The starting design is an 89-residue minibinder modelled against a DUF4268 domain-containing protein from Methanomicrobiales. Structures and binding outcomes here all come from computation, with no experiment behind them.

Target: MPAIRISEGSELAQQPEPFKNEYELQEILAGHPVLLVDRDDSALVTICRELPFENGFADIVLIDSNGLPVIVEVKLARNEESRREVVGRLCDSLSAMRNLTPDAVNERSAGLLEETLQSMAGAEGEESPGERLALLKSNFASYLRAGQIRGIIVLDAAPDDLIREFSYLNEHSDLDLRLLVVERYRLGRNEYFYHSRFLVSGEADPEIKRQRLRLRLIVEKFSKMKPPIFSTHATGKENVRVYREGWPAAVHYEFGDRGDSISIELQVRHREYPKVADFLSRLREHLATAISKTQRVELVTDPSGWTRLQFFFGEEIDPYWIAQSMVRLCKTEKDLSTLLQEGSG

Starting binder: RRRRRRRRFRRYLAILRILLKRYEQNDDDDDDREEIRRIFDRVQRAYDDGDDDDDDELDAILAAFLRHHNVVLIRDDDDDDEERRRRRR

Backbone model:
């Protein structure tokens, strides 16, 4: 096994070097948002630094590829006062941010939100930049209204009591709170590398947390678009049913979190409503082109007596498109209502 | 050229050595440590051999690998001093 050696002739620090000030750390993070991304999270794009609120500033504001707002507060360990003050400042920023519209964020960022959204929507390979821009802005607004804002505290070193307090908050709340340490290492006279580690990234399985947020966004979008004869009901953390007014519970639509995908479904107890179940087979063929960008479409009957027509969407599909697809699926309600009158009276 | 290639790979080796040490101190990332060690050995062999025709592919793999591990390499040519000068104006 070869020995690992630091190259001779250069003074290479084995320990991190201190940052000059919080300004330096903030600048590196804003210019290099990859340092703020936990494994498997969506990429981040910086909107602005020092976004003003009535009673303070958020140090950095970013957005992910789905429109999720992210707030960063930067603190050096040597400047730390009390852990309550650091956590409180983050909560104040989250609270202030959720009360803003996208237009207000754009005004407070001197136009940088709109500029950033336009740049993201005009990315290479995008076929409909105008529709993409509208979807990003709509998603951003929906996340703000839902209070779904990621909060990150960044330090150069984190005291143990802060780690424990932040871990407690993250484990016992629905907030998406992260604690990150960034270290600076010298490679030469004018060369450095920066390395970040998440000390608190939320639940033990960040994929589950990310999917939960994604499902919430999709359902929130659908709720704004749906005809009023439909209502939504969460049957668990992974499923949200969509009921049509006047239908039996044995027939409904559903959003499902299926791990690496989100499904939209039409479900019927086939013994109670066999004509509806037969109709799902015909719907599969009719809807195959109308509900697009799916990974797959399945028609299954399970041992519990449910027949399900399922349309699956991968992680790359915009939540708005999935919500729109459910609206399209729900247009089948007229035909199904006719069959329900025939099926059992 | 070859001098730039050797300087570049020396930087990568230095970064990977530091990451290995930090991951050993954390005690909980055995898979990450082994992955870094494998990449280190690959880069070390390429550095020692000097004539690997796949250097562009290795560079891309290393850049993506370091990004995956949240590493940003910056060459600081007085840009930090410009921030201080702007404040005084």
């Amino acid at each position: 096994m070869p020995a690992i050696r630091i190259s001779e002739g250069s003074e290479l620090a084995q320990q991190p070097e201190p940052f000059k000030n919080e300004y330096e750390l903030q600048e590196i993070l804003a210019g290099h948002p990859v340092l703020l991304v936990d494994r498997d999270d969506s990429a981040l794009v910086t909107i602005c630094r020092e976004l003003p609120f009535e009673n303070g500033f958020a140090d950095i504001v970013l957005i992910d590829s789905n429109g999720l707002p992210v707030i960063v507060e930067v603190k050096l360990a040597r400047n730390e006062e009390s852990r309550r003050e650091v956590v409180g400042r983050l909560c104040d920023s989250l609270s202030a941010m959720r009360n803003l519209t996208p237009d207000a964020v754009n005004e407070r960022s001197a136009g940088l939100l709109e500029e950033t959204l336009q740049s993201m929507a005009g990315a290479e390979g995008e076929e409909s930049p105008g529709e993409r821009l509208a979807l990003l802005k709509s998603n951003f607004a929906s996340y703000l209204r839902a209070g779904q804002i990621r909060g990150i505290i960044v330090l150069d070193a984190a005291p143990d009591d802060l780690i424990r307090e932040f871990s407690y908050l993250n484990e016992h709340s629905d907030l998406d709170l992260r604690l990150l340490v960034v270290e600076r290492y010298r490679l030469g006279r004018n060369e450095y590398f920066y390395h970040s580690r998440f000390l608190v990234s939320g639940e033990a399985d960040p994929e589950i947390k990310r999917q939960r947020l994604r499902l919430r966004l999709i359902v929130e979008k659908f709720s704004k678009m749906k005809p009023p004869i439909f209502s939504t009901h969460a049957t668990g953390k992974e499923n949200v049913r969509v009921y049509r007014e006047g239908w039996p519970a044995a027939v409904h639509y559903e959003f499902g979190d299926r791990g690496d995908s989100i499904s939209i479904e039409l479900q019927v107890r086939h013994r109670e409503y066999p004509k509806v179940a037969d109709f799902l087979s015909r719907l599969r063929e009719h809807l195959a082109t109308a509900i697009s960008k799916t990974q797959r479409v399945e028609l299954v009957t399970d041992p519990s007596g449910w027949t399900r027509l399922q349309f699956f969407f991968g992680e790359e599909i915009d939540p708005y498109w999935i919500a729109q697809s459910m609206v399209r699926l729900c247009k089948t309600e007229k035909d199904l209502s006719t069959l329900l009158q025939e099926g059992s009276g | 050229r070859r001098r730039r290639r050797r300087r570049r790979f020396r930087r990568y080796l230095a970064i990977l050595r530091i990451l290995l040490k930090r991951y050993e101190q954390n005690d909980d990332d055995d898979d990450d440590r082994e992955e870094i060690r494998r990449i280190f050995d690959r880069v070390q062999r390429a550095y020692d051999d000097g004539d690997d025709d796949d250097d562009d592919e290795l560079d891309a793999i290393l850049a993506a690998f370091l990004r995956h591990h949240n590493v940003v390499l910056i060459r600081d040519d007085d840009d930090d001093d410009e921030e201080r000068r702007r404040r005084r104006r």

The binder's strand pairs with the target's through backbone hydrogen bonds, from binder Val72 to target Tyr194 and binder Ile74 to target Tyr192. Its first helix lies over target Tyr185, Leu187, Phe193 and His195. Binder Arg11, Arg22 and Asp32 form salt bridges with target Glu191, Glu183 and Arg39, respectively. Each trial swaps binder residues in the current lead, initially this design.

Q: What do A14P and R22K do?

A: Predicted affinity decreases. Lys22 keeps arginine's bonds to target Glu183 and Tyr185, but the binder shifts and loses its packing on target Ile4. Proline may distort the first helix, though neither swap is tested alone.

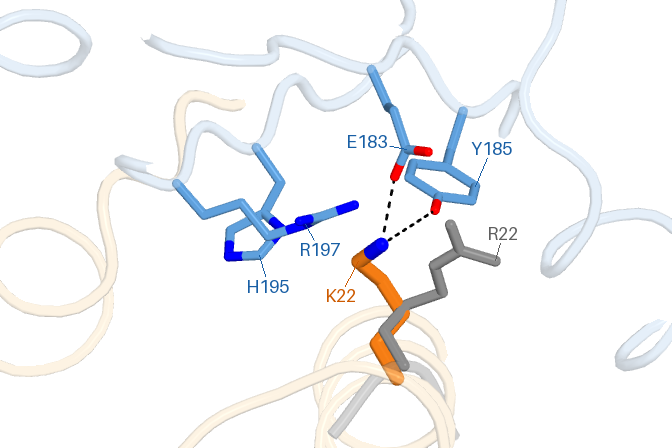
R22K near target Glu183, Tyr185, His195 and Arg197, with the old binder overlaid on the new pose (old side chain gray, new orange, target blue). These views use one predicted model apiece and draw its polar contacts as dashes; the discussion ignores those that don't recur across predictions.

Q: How do I15V, L20N and K21I fare?

A: The design ranks better and becomes the current lead. The smaller Val15 still packs on target Leu187 and Phe193, and Asn20 settles against target Ile4, which leucine only grazed. Ile21 has no lasting contact. The credit belongs to the group.

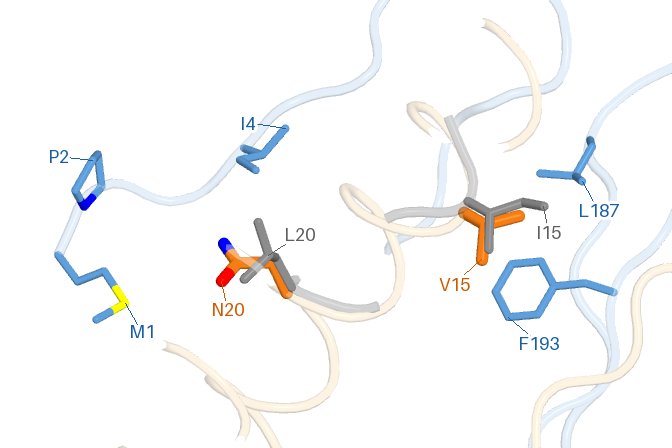
I15V and L20N with target Ile4, Leu187 and Phe193, the old binder overlaid on the new pose.

Q: What follows from I18V, R33Q, V72M and D79H?

A: Predicted binding is weaker. Met72 keeps the strand pairing but trades target His32 for Val34, and binder Asn70 loses hydrogen bonds to the target backbone nearby, perhaps disturbed by the longer side chain. His79 lets go of target Asn190. Val18 retains its aromatic partners, and position 33 stays uninvolved.

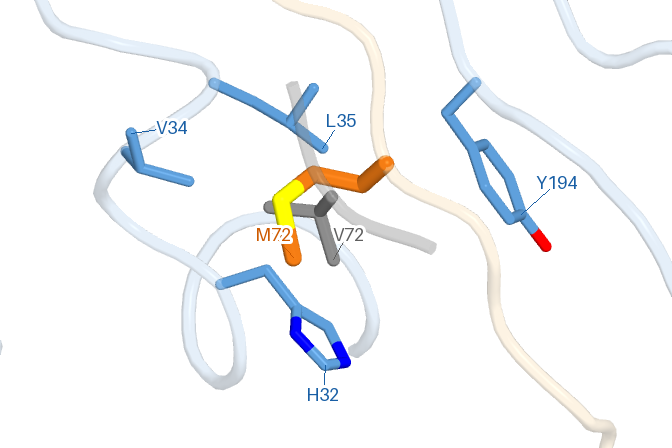
V72M among target His32, Val34, Leu35 and Tyr194.

Q: What about L19Y, Y23N, H69Y and I74N?

A: The design ranks far worse, with no reliable pose. In the current lead, Leu19, Tyr23 and His69 all touch target His195, while Ile74 packs on target His32 and Tyr194. Disturbing both patches may be too much.

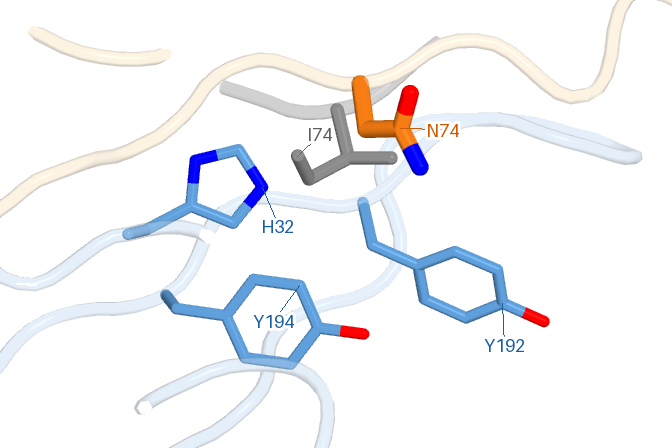
I74N with target His32, Tyr192 and Tyr194, the variant placed on the earlier pose.

Q: How does the complex respond to V15K, R22Q, Y23R and R37Y?

A: Predicted affinity decreases sharply, and the binder's placement is uncertain. Lys15 would put a charge against nonpolar target Leu187 and Phe193, Gln22 cannot form a salt bridge with target Glu183, and Arg23 removes the ring lying on target His195. Any could contribute. Binder Arg37 had no steady partner.

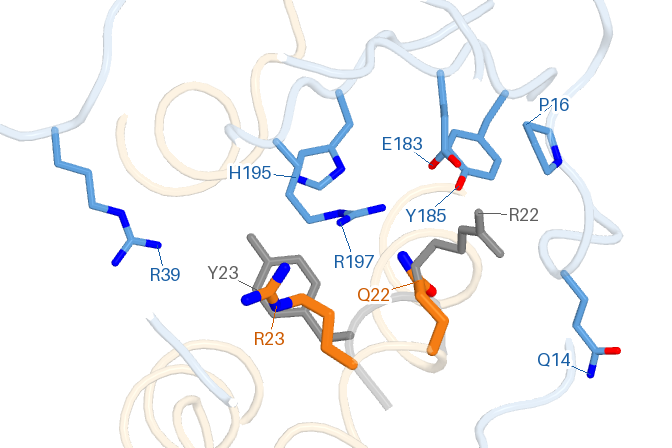
R22Q and Y23R near target Glu183, Tyr185, His195 and Arg197, the variant placed on the earlier pose.

Q: What happens with I18L, N26D, D29N and R37K?

A: The result is far inferior by the score. The pose moves, Leu18 keeps target Phe193 but loses Tyr185, and Asp26 leaves target Arg197 despite their opposite charges. Positions 29 and 37 had little contact to lose.

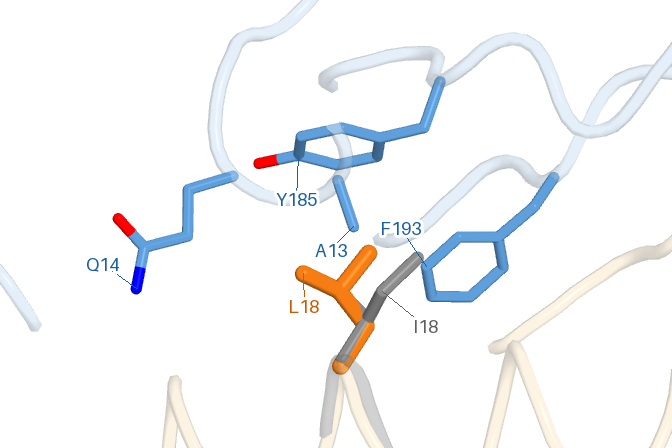
I18L beside target Tyr185 and Phe193, the old binder overlaid on the new pose.

Q: What is the effect of L19F and D29I?

A: Predicted binding is much weaker, and no dependable pose emerges. Binder Asp29 only skimmed the target, whereas Leu19 rested on target His195, making the fit at position 19 the likelier cause.

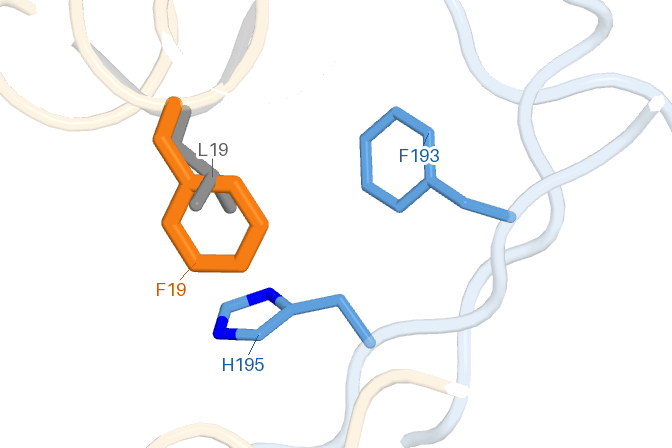
L19F with target Phe193 and His195, the variant placed on the earlier pose.

Q: And L19T, D27N and D32H?

A: These swaps are predicted to destabilize the complex greatly. In a shifted pose, Thr19 gives up target His195 and only brushes Phe193, while the binder's new His32 lacks the salt bridge to target Arg39. Position 27 remains marginal.

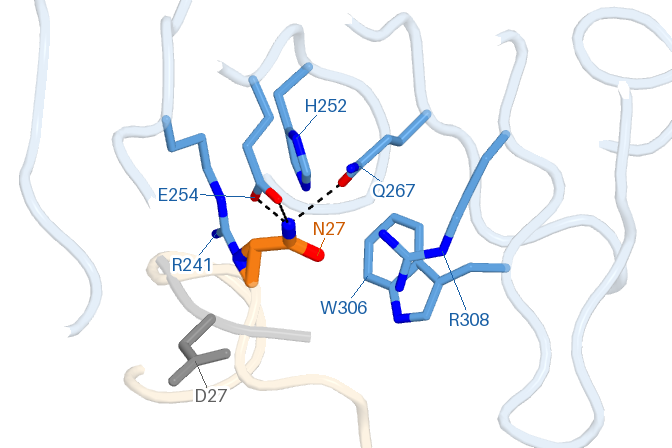
D27N with target Arg241, His252, Glu254 and Trp306, the old binder overlaid on the new pose.

Q: Where do I21L, R67G, L73E and D79E leave the design?

A: It ranks far worse, without a trustworthy pose. Glu73 would place a charge where leucine covered target Phe193, a plausible penalty. Gly67 also removes the side chain resting on target Val34. Binder Asp79 had touched target Asn190, while Ile21 had no steady partner.

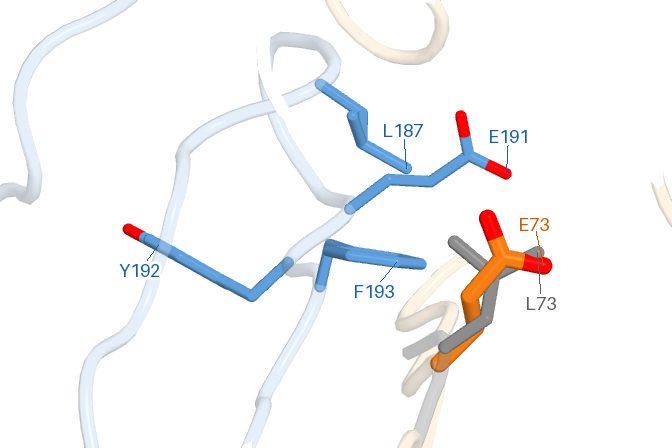
L73E near target Leu187, Glu191, Tyr192 and Phe193.

Q: What comes of L19A and H68F?

A: Predicted affinity decreases steeply, and the pose is unresolved. Alanine offers little to replace leucine's packing on target His195, and phenylalanine may fit poorly where binder His68 met target Arg39.

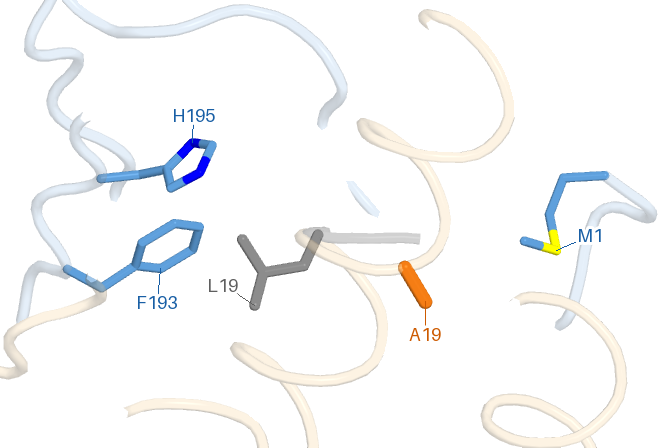
L19A near target Phe193 and His195.

Q: How do V15M, D32E and V72Y compare?

A: Predicted binding is far weaker. As the binder shifts, Met15 loses target Leu187, and Glu32 misses target Arg39 despite keeping its charge. Tyr72, like methionine earlier, trades target His32 for Val34, suggesting that this spot favors a compact residue.

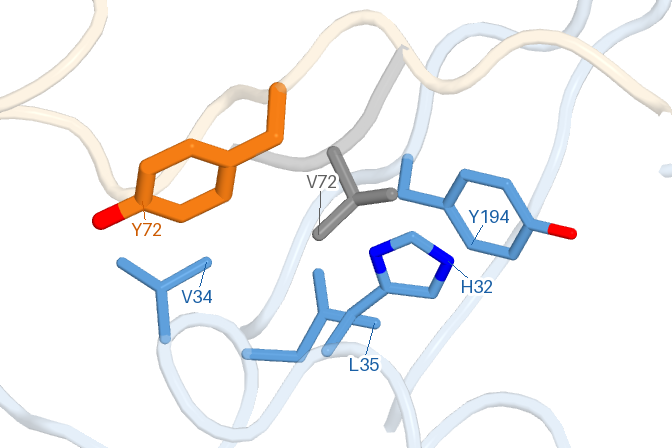
V72Y among target His32, Val34, Leu35 and Tyr194.

Q: What do D30N and V71Q bring?

A: The design ranks much worse. Gln71 still packs on target Phe193 and His195 and adds a hydrogen bond to the target's Ser196 backbone, but the pose shifts and binder Leu19 leaves target His195. Since position 30 has no steady contact, a polar residue in valine's place is the likelier problem.

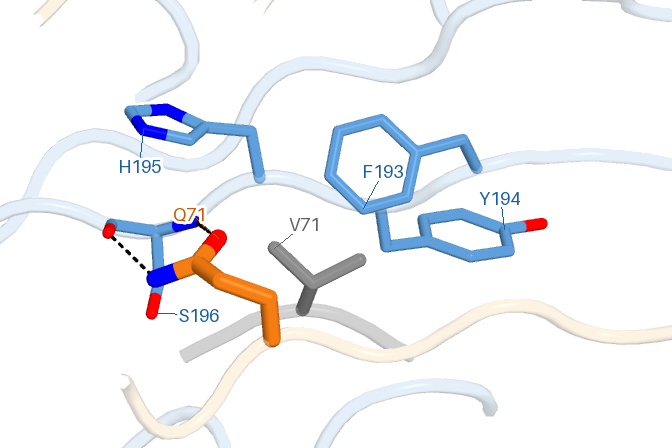
V71Q beside target Phe193, Tyr194, His195 and Ser196.

Q: What results from L19G and R38A?

A: The pair is predicted to destabilize the complex severely. Gly19 loses target His195, and the displaced binder's Val15 leaves target Leu187. Position 38 has no steady contact either way. Larger and smaller replacements for Leu19 have all fared badly, suggesting a close fit, though each came with other swaps.

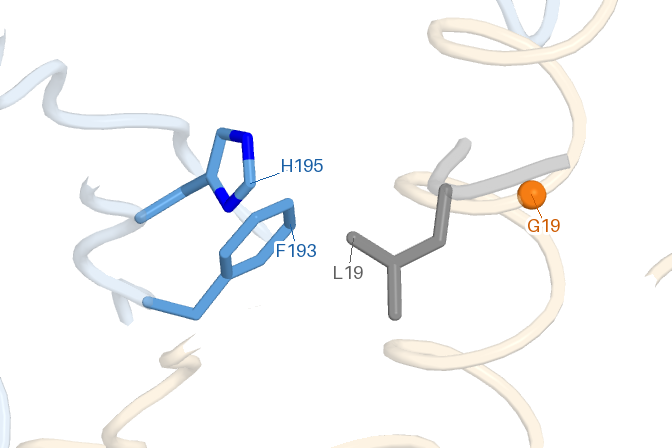
L19G near target Phe193 and His195.

Q: How do R17A and I18T perform?

A: Predicted affinity increases, making this the current lead. Ala17 packs on target Leu12 and Ala13, where arginine had reached Ile6. Thr18 keeps target Tyr185 and Phe193 and adds a hydrogen bond to the target's Gln14 backbone. Threonine combines isoleucine's branching with a hydroxyl that valine and leucine lack, which may help, although Ala17 could be responsible too.

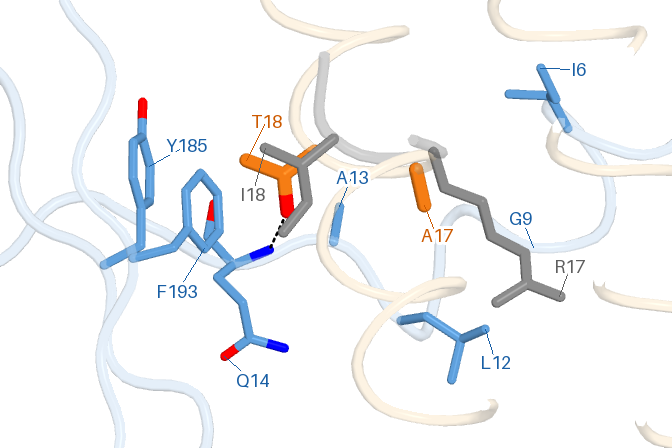
R17A and I18T with target Leu12, Ala13, Gln14, Tyr185 and Phe193.

Q: What about A14I, R33L, R37A and L73M?

A: The design is superior by the score and becomes the current lead. Binder Ile14 extends alanine's contact with target Leu12 to Gln14 and Leu187, plausibly filling spare room. Met73 preserves leucine's packing on target Leu187 and Phe193. Leu33 has no steady partner, Ala37 gives up target Ile4 and Ile6, and Val15 leaves target Leu187, so not every contact appears essential.

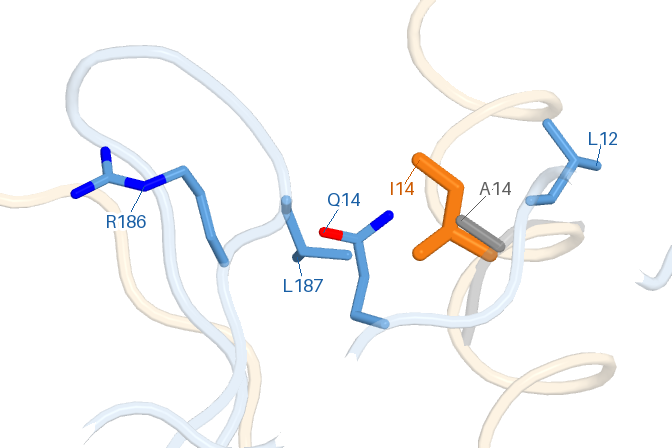
A14I with target Leu12, Gln14, Arg186 and Leu187.

Q: What happens with L16V, D32Q, A37E and V71S?

A: Predicted binding is much weaker. Ser71 hydrogen-bonds to target His195 but loses valine's packing there and on Phe193, while binder Tyr23 loses its own hydrogen bond to that histidine. Gln32 drops the salt bridge to target Arg39. Glu37 gains a contact with target Ile6, which Val16, like leucine, only grazes.

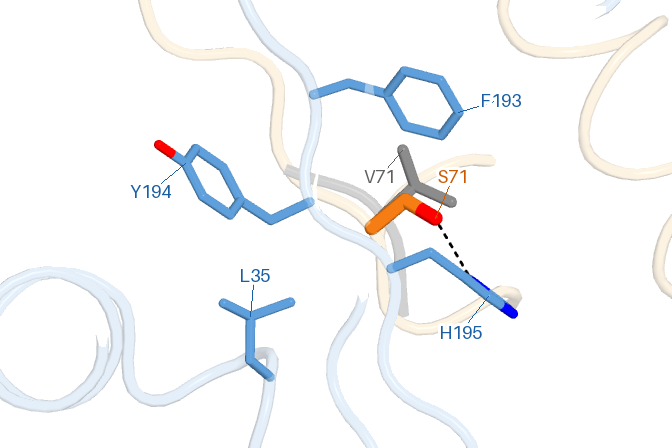
V71S near target Leu35, Phe193, Tyr194 and His195.

The best design overall carries A14I, I15V, R17A, I18T, L20N, K21I, R33L, R37A and L73M. It ranks far better than the start, and its interface is confidently predicted.

Final binder: RRRRRRRRFRRYLIVLATLNIRYEQNDDDDDDLEEIARIFDRVQRAYDDGDDDDDDELDAILAAFLRHHNVVMIRDDDDDDEERRRRRR

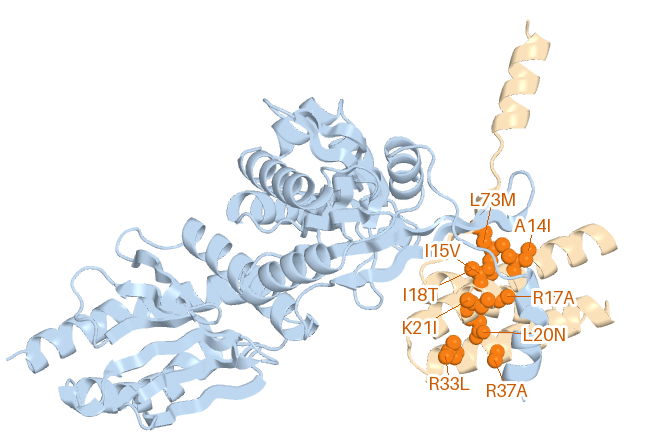
The final complex, with the target pale blue, the binder pale orange and changed side chains as orange spheres.

The predictions favor a paired strand with nonpolar side chains: binder Val71 on target Phe193 and His195, compact Val72 on His32 and Leu35, Met73 or leucine on Leu187 and Phe193, and Ile74 on His32 and Tyr194. On the binder's first helix, they favor Ile14 and Val15 over the target's Leu187 and Phe193 patch, small Ala17 beside target Leu12, Thr18 packing on target Tyr185 while bonding to the target backbone, and Leu19 and Tyr23 against target His195. The best design also keeps salt bridges from binder Arg11, Arg22 and Asp32 to target Glu191, Glu183 and Arg39.

The predictions disfavor replacing binder Leu19 or Asp32, enlarging position 72, and putting polar or charged residues at 15, 71, 73 or 74. Because every trial combined swaps, these single-position preferences remain inferences.